Nanobody substitutions against a Tupanvirus PhoU domain-containing protein

Target sequence: MSLNKIDLSNEAKLLLSEIFKNEPSKLEIIDKTTNFVLAVISMKKIIQYRNEIKKIIDIENSDNHPSIEAIEIMISIKNILEDLYSHLESIKESNLTKQERSYVKDNIDIIAQVVIVLAIDAIEDKSIINQDVLIKILTFVKVASVIDINMHVKRSFLLCCGSQK

Starting nanobody sequence: QVQLVESGGGSAQPGGSLRLSCAVSGSNFSILKAGWFRQAPGKQRELVARILIVLGSTNYADSVKGRFTISRDNGWNTVYLQSNSLKPEDSAVYYCNVKVVGRTSYLQYDYWGQGTQVTVSS

Folding the sequences together gives this model.
């Protein structure tokens, strides 16, 4: 086990702070949301997403240059987010209270960012990661979670919560 | 490592009360979630109550709602289950469970106590 592995929890917080720097209400809940994610998302899922992110990083590094299509990276991130949202849907009926489901609905964008950052933190070999790749990944997550996927998940959770009277 | 010791079990009459305690010890972890499970002879282990630390939100099995209350002390050294209006069907071995995260690795672990017997006479 290498002791030169960086404690990316601090670096991860700095990255999240940069992504949400113009959204102070989200900055205030970074720690709360991180603890929520760790409580409800299994390590098996975090490791699954780590492995997918490693594939994205390997493609970016092995191509020598940004000839790797941004579309391929965006598709990979979208697939991760869709799996995450499907997973959150699958646990809401048996394990999450109405208050907890409301927290997911209201904060799905920062939840997505936290999950991806935790998956990046779980990469043991930090030498394969650079800052530009991390920012690119997190920027794609923010765009995808706010526009396309957030709208999809928001509709799904609204239908579920309305039907649980 | 994390260690859990349950206590407060024993015998009760129908309608009585027991307060179960789960002492949590160890270092280099943060508690994310704590819960109580129970297992009666010949039955599968079932969730009784759990609490998410970050929201303080609680969830209960339908069979205990309104009768049982999960709580914790301020320092998260002890998790409690206040079990009121006990019924014979509440008789079981009760297990404390915590989900923790390591402070340096975000690795998640589940720890279980050894169990404490609750017997409600019929």
């Amino acid at each position: 086990m290498s002791l030169n592995k960086i404690d990316l929890s601090n670096e991860a917080k700095l990255l999240l702070s940069e992504i949400f720097k113009n959204e102070p209400s989200k900055l205030e809940i970074i720690d709360k949301t991180t603890n929520f994610v760790l409580a409800v998302i299994s390590m098996k899922k975090i490791i699954q997403y780590r492995n997918e992110i490693k594939k994205i990083i390997d493609i970016e590094n092995s191509d020598n240059h940004p000839s790797i299509e941004a579309i391929e990276i965006m598709i990979s991130i979208k697939n991760i987010l869709e799996d995450l949202y499907s997973h959150l849907e699958s646990i809401k009926e048996s394990n999450l209270t109405k208050q907890e489901r409301s927290y997911v609905k209201d904060n799905i964008d920062i939840i997505a960012q936290v999950v991806i950052v935790l998956a990046i933190d779980a990469i043991e070999d930090k030498s394969i990661i650079n800052q530009d790749v991390l920012i690119k990944i997190l920027t794609f997550v923010k765009v995808a979670s706010v526009i396309d996927i957030n709208m999809h998940v928001k509709r799904s959770f609204l239908l579920c919560c309305g039907s649980q009277k | 490592q994390v260690q859990l010791v349950e206590s407060g079990g024993g015998s009760a009459q129908p309608g009585g009360s027991l307060r179960l305690s789960c002492a949590v010890s160890g270092s280099n972890f943060s508690i994310l979630k704590a819960g109580w499970f129970r297992q009666a002879p010949g039955k599968q282990r079932e969730l009784v109550a759990r609490i998410l630390i970050v929201l303080g939100s609680t969830n209960y099995a339908d069979s205990v709602k309104g009768r049982f209350t999960i709580s914790r002390d301020n320092g998260w050294n002890t998790v409690y289950l206040q079990s009121n209006s006990l019924k014979p069907e509440d008789s079981a071995v009760y297990y404390c469970n915590v989900k923790v995260v390591g402070r340096t690795s975000y690795l998640q672990y589940d720890y279980w106590g050894q169990g404490t017997q609750v017997t409600v006479s019929s």

The site spans the target's N-terminal loop, a helix and loop from Lys32 to Met43, the stretch from Asn95 to Tyr103, and helical Leu118 and Asp121. Numbering is sequential along each chain, with no antibody scheme. All structures and binding outcomes are computed; none is measured. Every substitution is in the binder, and each design is compared with the template, the best design so far.

Is it true that changing tyrosine 106 to serine in CDR3 would leave predicted binding unaffected?

Result: No, it would drop sharply. Tyr106 rests against the target's Ser9, Leu38 and Leu118, whereas the serine design cannot be placed reliably. Serine is probably too small to cover this hydrophobic patch.

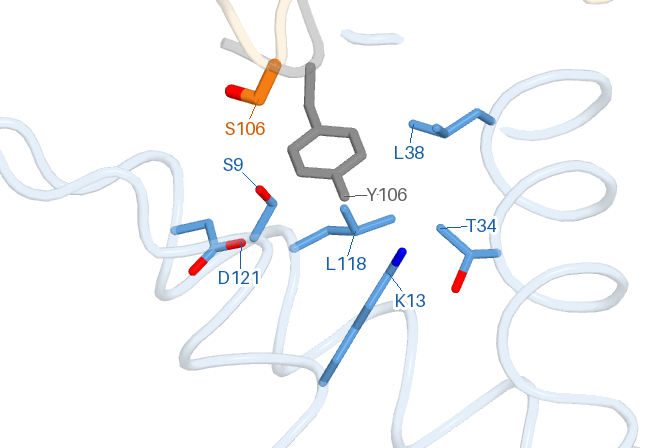
Tyrosine 106 to serine, overlaid on the template's pose near target Ser9, Leu38 and Leu118, with the old side chain gray, the new orange and target residues blue. The close-ups each come from a single predicted structure, whose polar contacts are dashed; the text counts only contacts that most of the models share.

In the model, does threonine 58 to arginine in CDR2 tighten or loosen the complex?

Result: It loosens the modelled complex greatly, leaving no dependable arrangement. Thr58 only grazes the target's Thr97, so the contacts do not explain the loss.

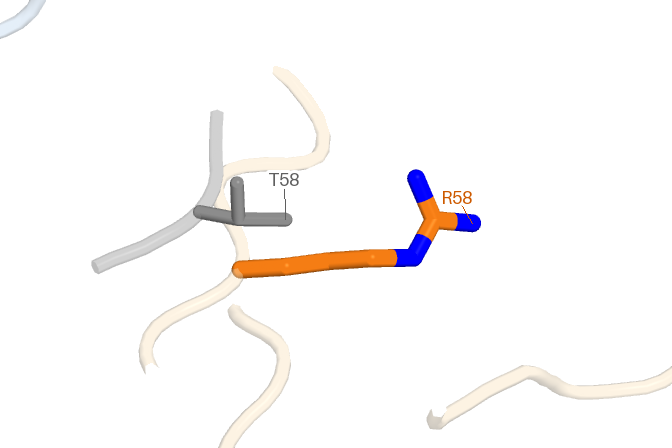
Threonine 58 to arginine, with no target residue close enough to draw.

What does arginine 50 to leucine in CDR2 do to affinity?

Result: Predicted affinity decreases steeply, and the binder's position becomes uncertain. Arg50 forms a salt bridge with the target's Glu100 and a hydrogen bond to its Asn95 backbone. Leucine can make neither, which likely explains the drop.

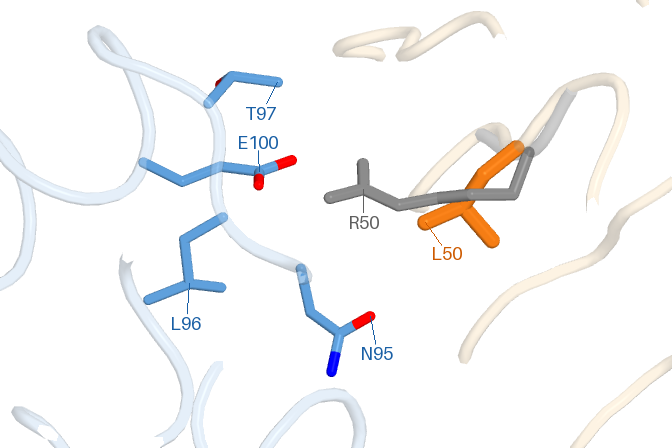
Arginine 50 to leucine, overlaid on the template's pose near target Asn95 and Glu100.

Does leucine 52 to isoleucine in CDR2 leave binding unchanged?

Result: No, predicted binding goes up. Both side chains lie against the target's Phe36 and Glu100, while the binder's Tyr106 loses contact with target Leu38. Isoleucine's branching may fit better, but the contacts do not explain the gain. This design becomes the template.

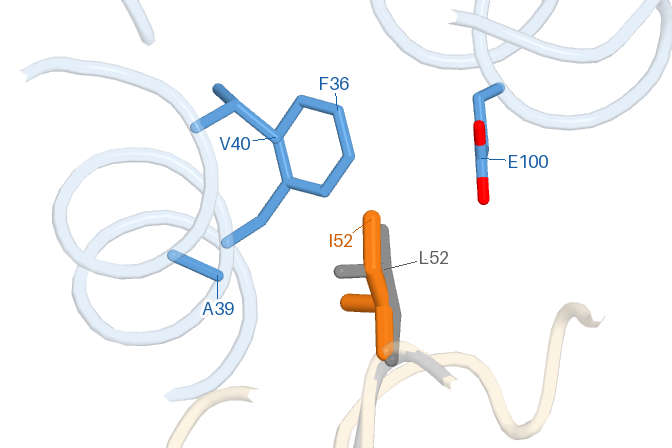
Leucine 52 to isoleucine beside target Phe36 and Glu100.

Do lysine 99 to isoleucine and arginine 103 to valine, both in CDR3, reduce the binder's hold?

Result: Yes, the predicted hold is much reduced, with no trustworthy placement. Lys99 hydrogen-bonds to the target's Leu38 and Ala39 backbone, and Arg103 skims its Leu3, Lys5 and Asp7. Both substitutions remove a positive charge and add a branch near the backbone; either could be responsible.

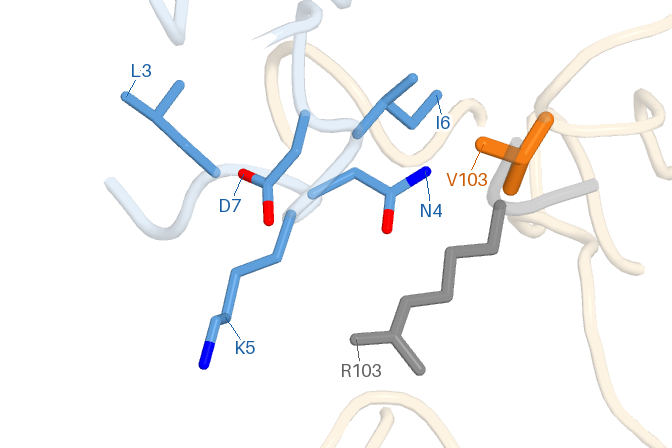
Arginine 103 to valine near target Leu3, Lys5 and Asp7.

Would serine 57 to glutamate in CDR2, with tyrosine 111 to histidine in CDR3, leave binding unaffected?

Result: No, predicted binding would fall heavily, and the complex is poorly defined. Ser57 touches and hydrogen-bonds to the target's Glu100, while Tyr111 has no lasting contact. Repulsion between glutamates is plausible, but neither substitution is tested alone.

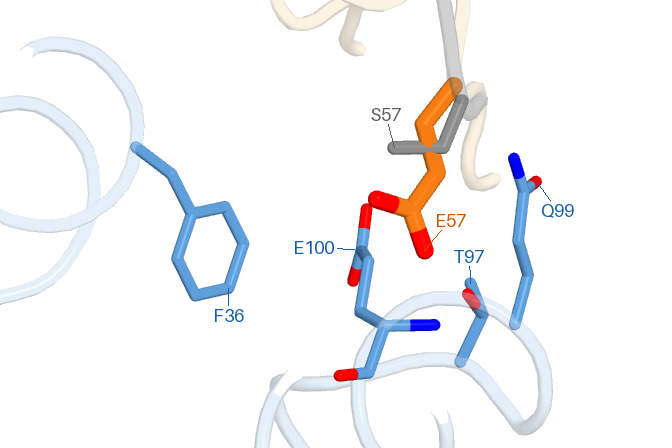
Serine 57 to glutamate, overlaid on the template's pose near target Thr97 and Glu100.

Do asparagine 28 to serine in CDR1 and tyrosine 111 to phenylalanine tighten or loosen the complex?

Result: Neither; the modelled complex holds about as well. Neither position consistently touches the target before or after, which fits their tolerance of these mild changes. The template stays.

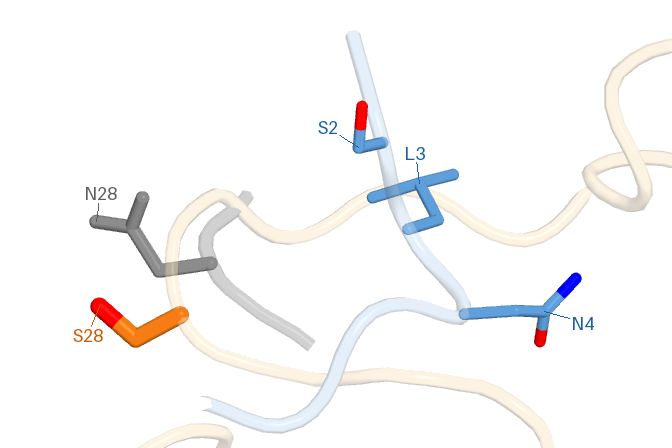
Asparagine 28 to serine near target Ser2, Leu3 and Asn4.

How do glycine 102 to serine and glutamine 108 to arginine, both in CDR3, affect affinity?

Result: Predicted affinity decreases greatly. Position 102 has no persistent contact either way. Gln108 hydrogen-bonds to the backbone of target Leu38, Ile41 and Met43; arginine trades the Met43 bond for one to Ser42, still lies against both, and also leans on Leu38. The binder's Lys99 loses its bond to target Ala39, and Tyr106 leaves target Leu118 for Asp7, suggesting that the loop shifts.

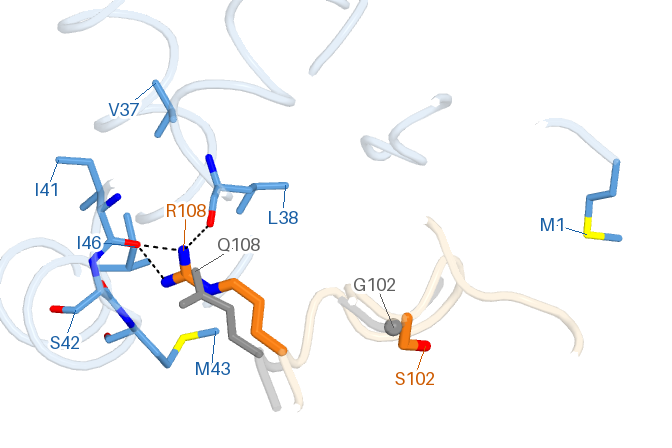
Glutamine 108 to arginine and glycine 102 to serine, with target Leu38, Ile41, Ser42 and Met43.

Does glycine 102 to serine alone leave binding unchanged?

Result: Probably not; predicted binding appears to go down. Serine makes no regular target contact, although the binder's Trp76 now meets target Asn4. The loop may need glycine's flexibility. This milder outcome suggests that Arg108 contributes to the preceding loss.

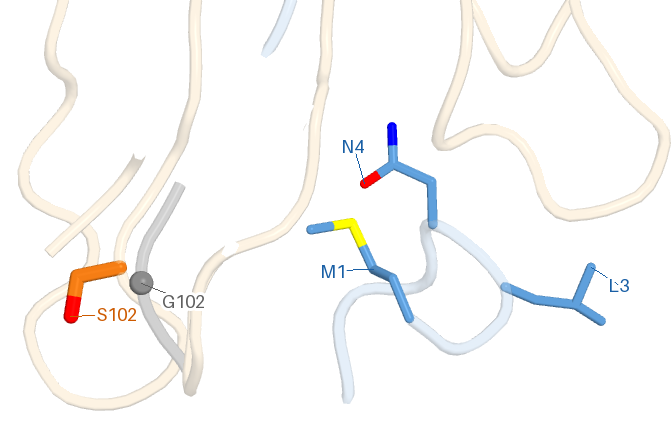
Glycine 102 to serine near target Met1, Leu3 and Asn4.

Does tyrosine 106 to aspartate reduce the binder's hold?

Result: Yes, the predicted hold is far weaker, and the model finds no convincing arrangement. In this template, Tyr106 sits against the target's Ile6, Leu118 and Asp121. Aspartate gives up the ring and would bring negative charge near Asp121, both probably costly.

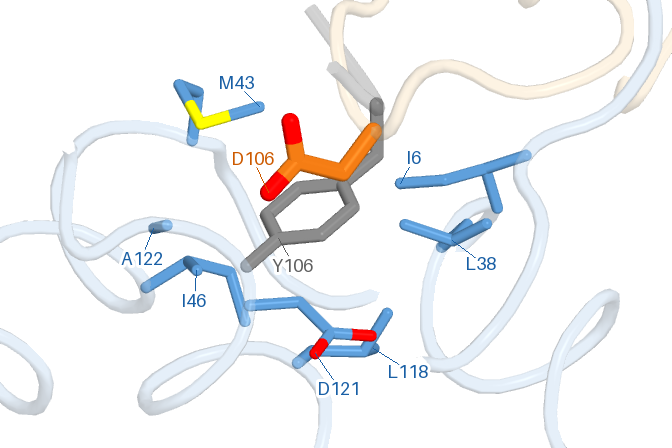
Tyrosine 106 to aspartate, overlaid on the template's pose near target Ile6, Leu118 and Asp121.

Is it true that phenylalanine 29 to tyrosine in CDR1 would leave binding unaffected?

Result: Yes, predicted binding is essentially unaffected. Phe29 only brushes the target's Ser2 and Leu3, and tyrosine keeps no steady contact, so little seems at stake. The template stays.

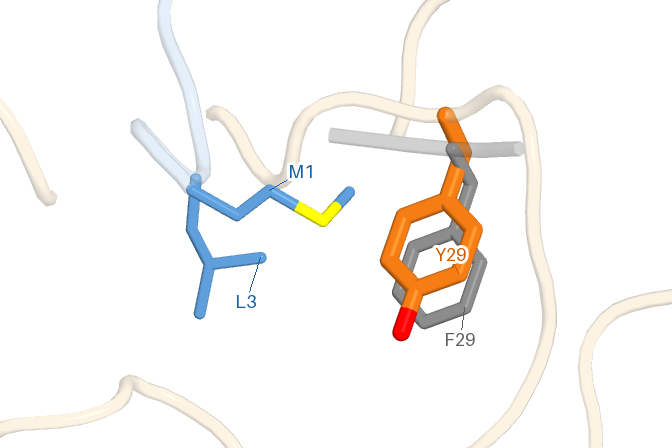
Phenylalanine 29 to tyrosine near target Met1 and Leu3.

Does arginine 103 to leucine tighten or loosen the complex?

Result: It loosens the modelled complex severely, leaving the binder's position unresolved. Arginine's faint contacts with target Leu3, Lys5 and Asp7 hardly explain this. Since the valine design also fares badly, a charged or polar side chain may matter here, perhaps because of Asp7.

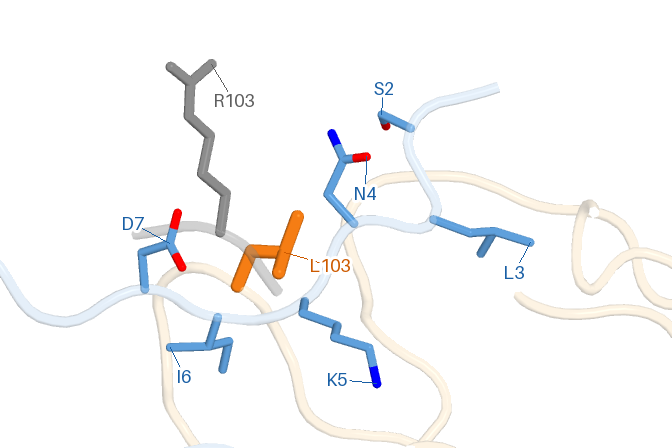
Arginine 103 to leucine near target Leu3, Lys5 and Asp7.

What is the effect of leucine 32 to glutamate in CDR1 on affinity?

Result: Predicted affinity decreases sharply, with no reliable placement. Leu32 nestles against Asn35, Leu38 and Ala39 on the target's helix. Burying a charge against this largely nonpolar surface is likely unfavorable.

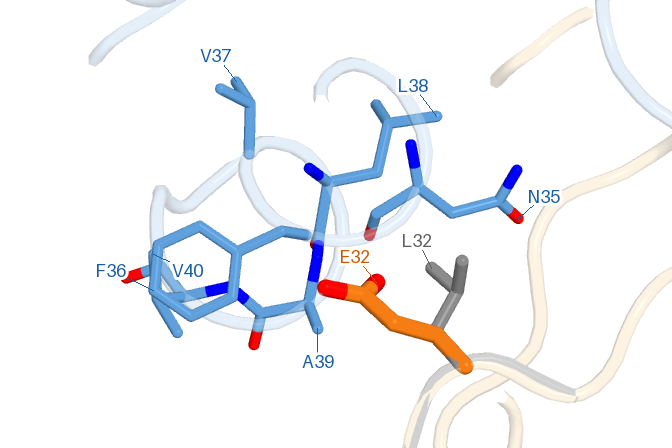
Leucine 32 to glutamate, overlaid on the template's pose near target Asn35, Leu38 and Ala39.

Does tyrosine 106 to serine leave binding unchanged now that the template carries Ile52?

Result: No, predicted binding again goes far down, and the complex is ill defined. Serine is unlikely to span target Ile6, Leu118 and Asp121 as tyrosine does. Because serine is neutral, lost bulk seems sufficient to explain the losses at this position.

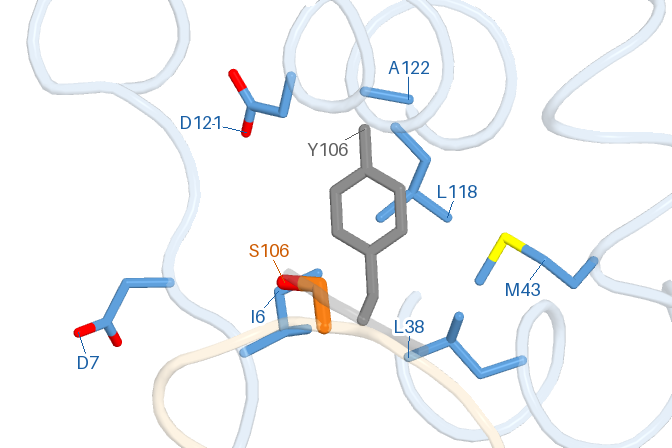
Tyrosine 106 to serine, overlaid on the template's pose near target Ile6, Leu118 and Asp121.

Do lysine 99 to leucine and arginine 103 to lysine reduce the binder's hold?

Result: No, the predicted hold becomes firmer. Leu99 exchanges lysine's hydrogen bonds to the target's Leu38 and Ala39 backbone for nonpolar contact with Ala39. Lys103 stays positive and lightly touches target Met1 and Asp7. Leucine may be easier to bury than lysine, but neither substitution can be credited alone. Both enter the template.

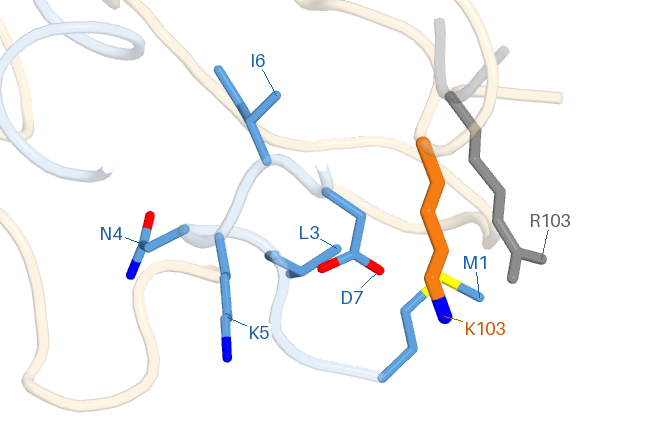
Arginine 103 to lysine near target Met1 and Asp7.

Would leucine 55 to phenylalanine in CDR2 leave binding unaffected?

Result: No, predicted binding would drop. Phenylalanine keeps leucine's contacts with target Phe36, Glu100 and Tyr103 and adds Lys32, but the binder's Ile52 loses touch with Phe36. The larger ring may crowd out its neighbor.

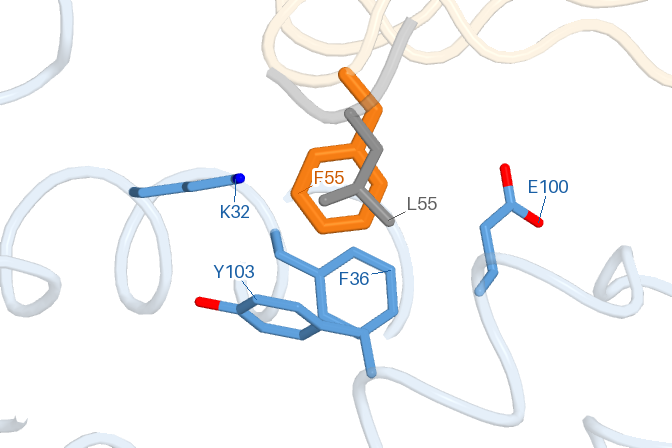
Leucine 55 to phenylalanine among target Lys32, Phe36, Glu100 and Tyr103.

Does isoleucine 31 to leucine in CDR1 tighten or loosen the complex?

Result: Neither; modelled binding is about the same. Ile31 has a backbone-to-backbone hydrogen bond with target Leu3, whereas leucine merely grazes Asn4. The binder's Lys103 gains such a bond with target Asp7, perhaps compensating. The template keeps Ile31.

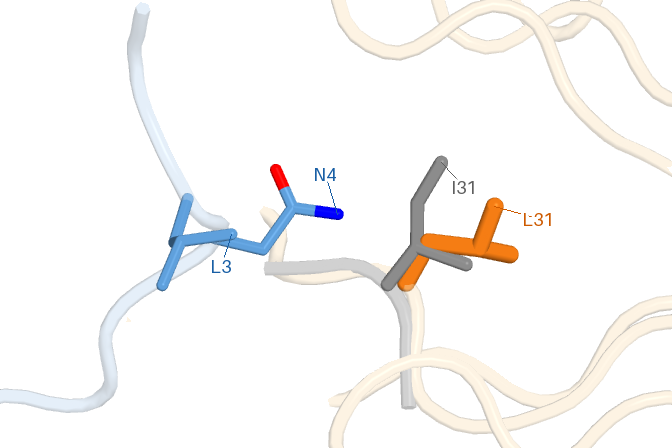
Isoleucine 31 to leucine near target Leu3 and Asn4.

How does leucine 99 to valine affect affinity?

Result: Predicted affinity decreases greatly, and the binder cannot be positioned with confidence. Valine may be too short to reach target Ala39 as leucine does. Its branch next to the backbone may also fit poorly, which would agree with the earlier isoleucine design, although that carries another substitution.

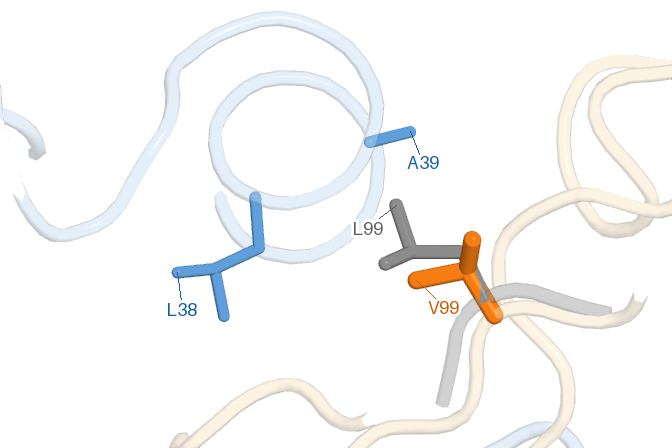
Leucine 99 to valine, overlaid on the template's pose near target Leu38 and Ala39.

The best design carries leucine 52 to isoleucine, lysine 99 to leucine and arginine 103 to lysine. It is predicted to bind far better than the starting nanobody, with moderate confidence in the modelled interface.

Final sequence: QVQLVESGGGSAQPGGSLRLSCAVSGSNFSILKAGWFRQAPGKQRELVARIIIVLGSTNYADSVKGRFTISRDNGWNTVYLQSNSLKPEDSAVYYCNVLVVGKTSYLQYDYWGQGTQVTVSS

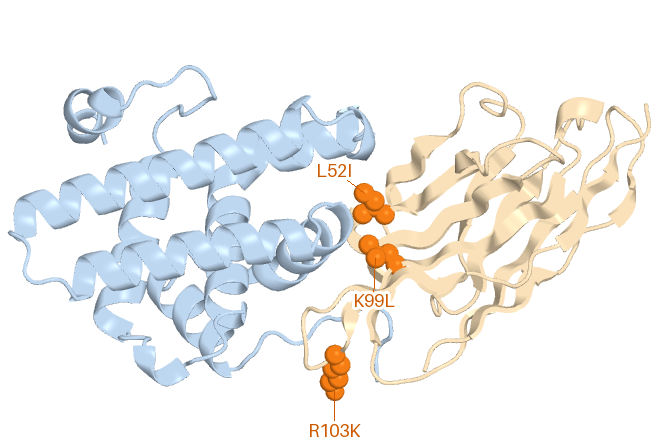
The whole final complex, with the target pale blue, the binder pale orange and side chains that differ from the start as orange spheres.

The predictions favor nonpolar binder side chains of the right shape along the target's helix from Lys32 to Ala39: Leu32, Ile52, Leu55 and, when paired with Lys103, Leu99. They favor a large aromatic residue at binder position 106, where tyrosine ultimately covers target Leu8, Leu38, Leu118 and Asp121 and hydrogen-bonds to Asp121 and the Ser9 backbone. Polar partners complete the interface: the binder's Arg50 and Ser57 for target Glu100, and its Gln108 for the target backbone around Ile41.

Within the binder, the predictions also favor a positive residue at 103, threonine at 58 and probably glycine at 102, despite their scant contact, while 28, 29, 31 and 111 accept the conservative changes tried. They disfavor acids at 32 and 106, small residues at 106, leucine at 50, phenylalanine at 55, valine at 99 and arginine at 58. Glutamate at 57 and arginine at 108 are suspect, though neither is tested alone.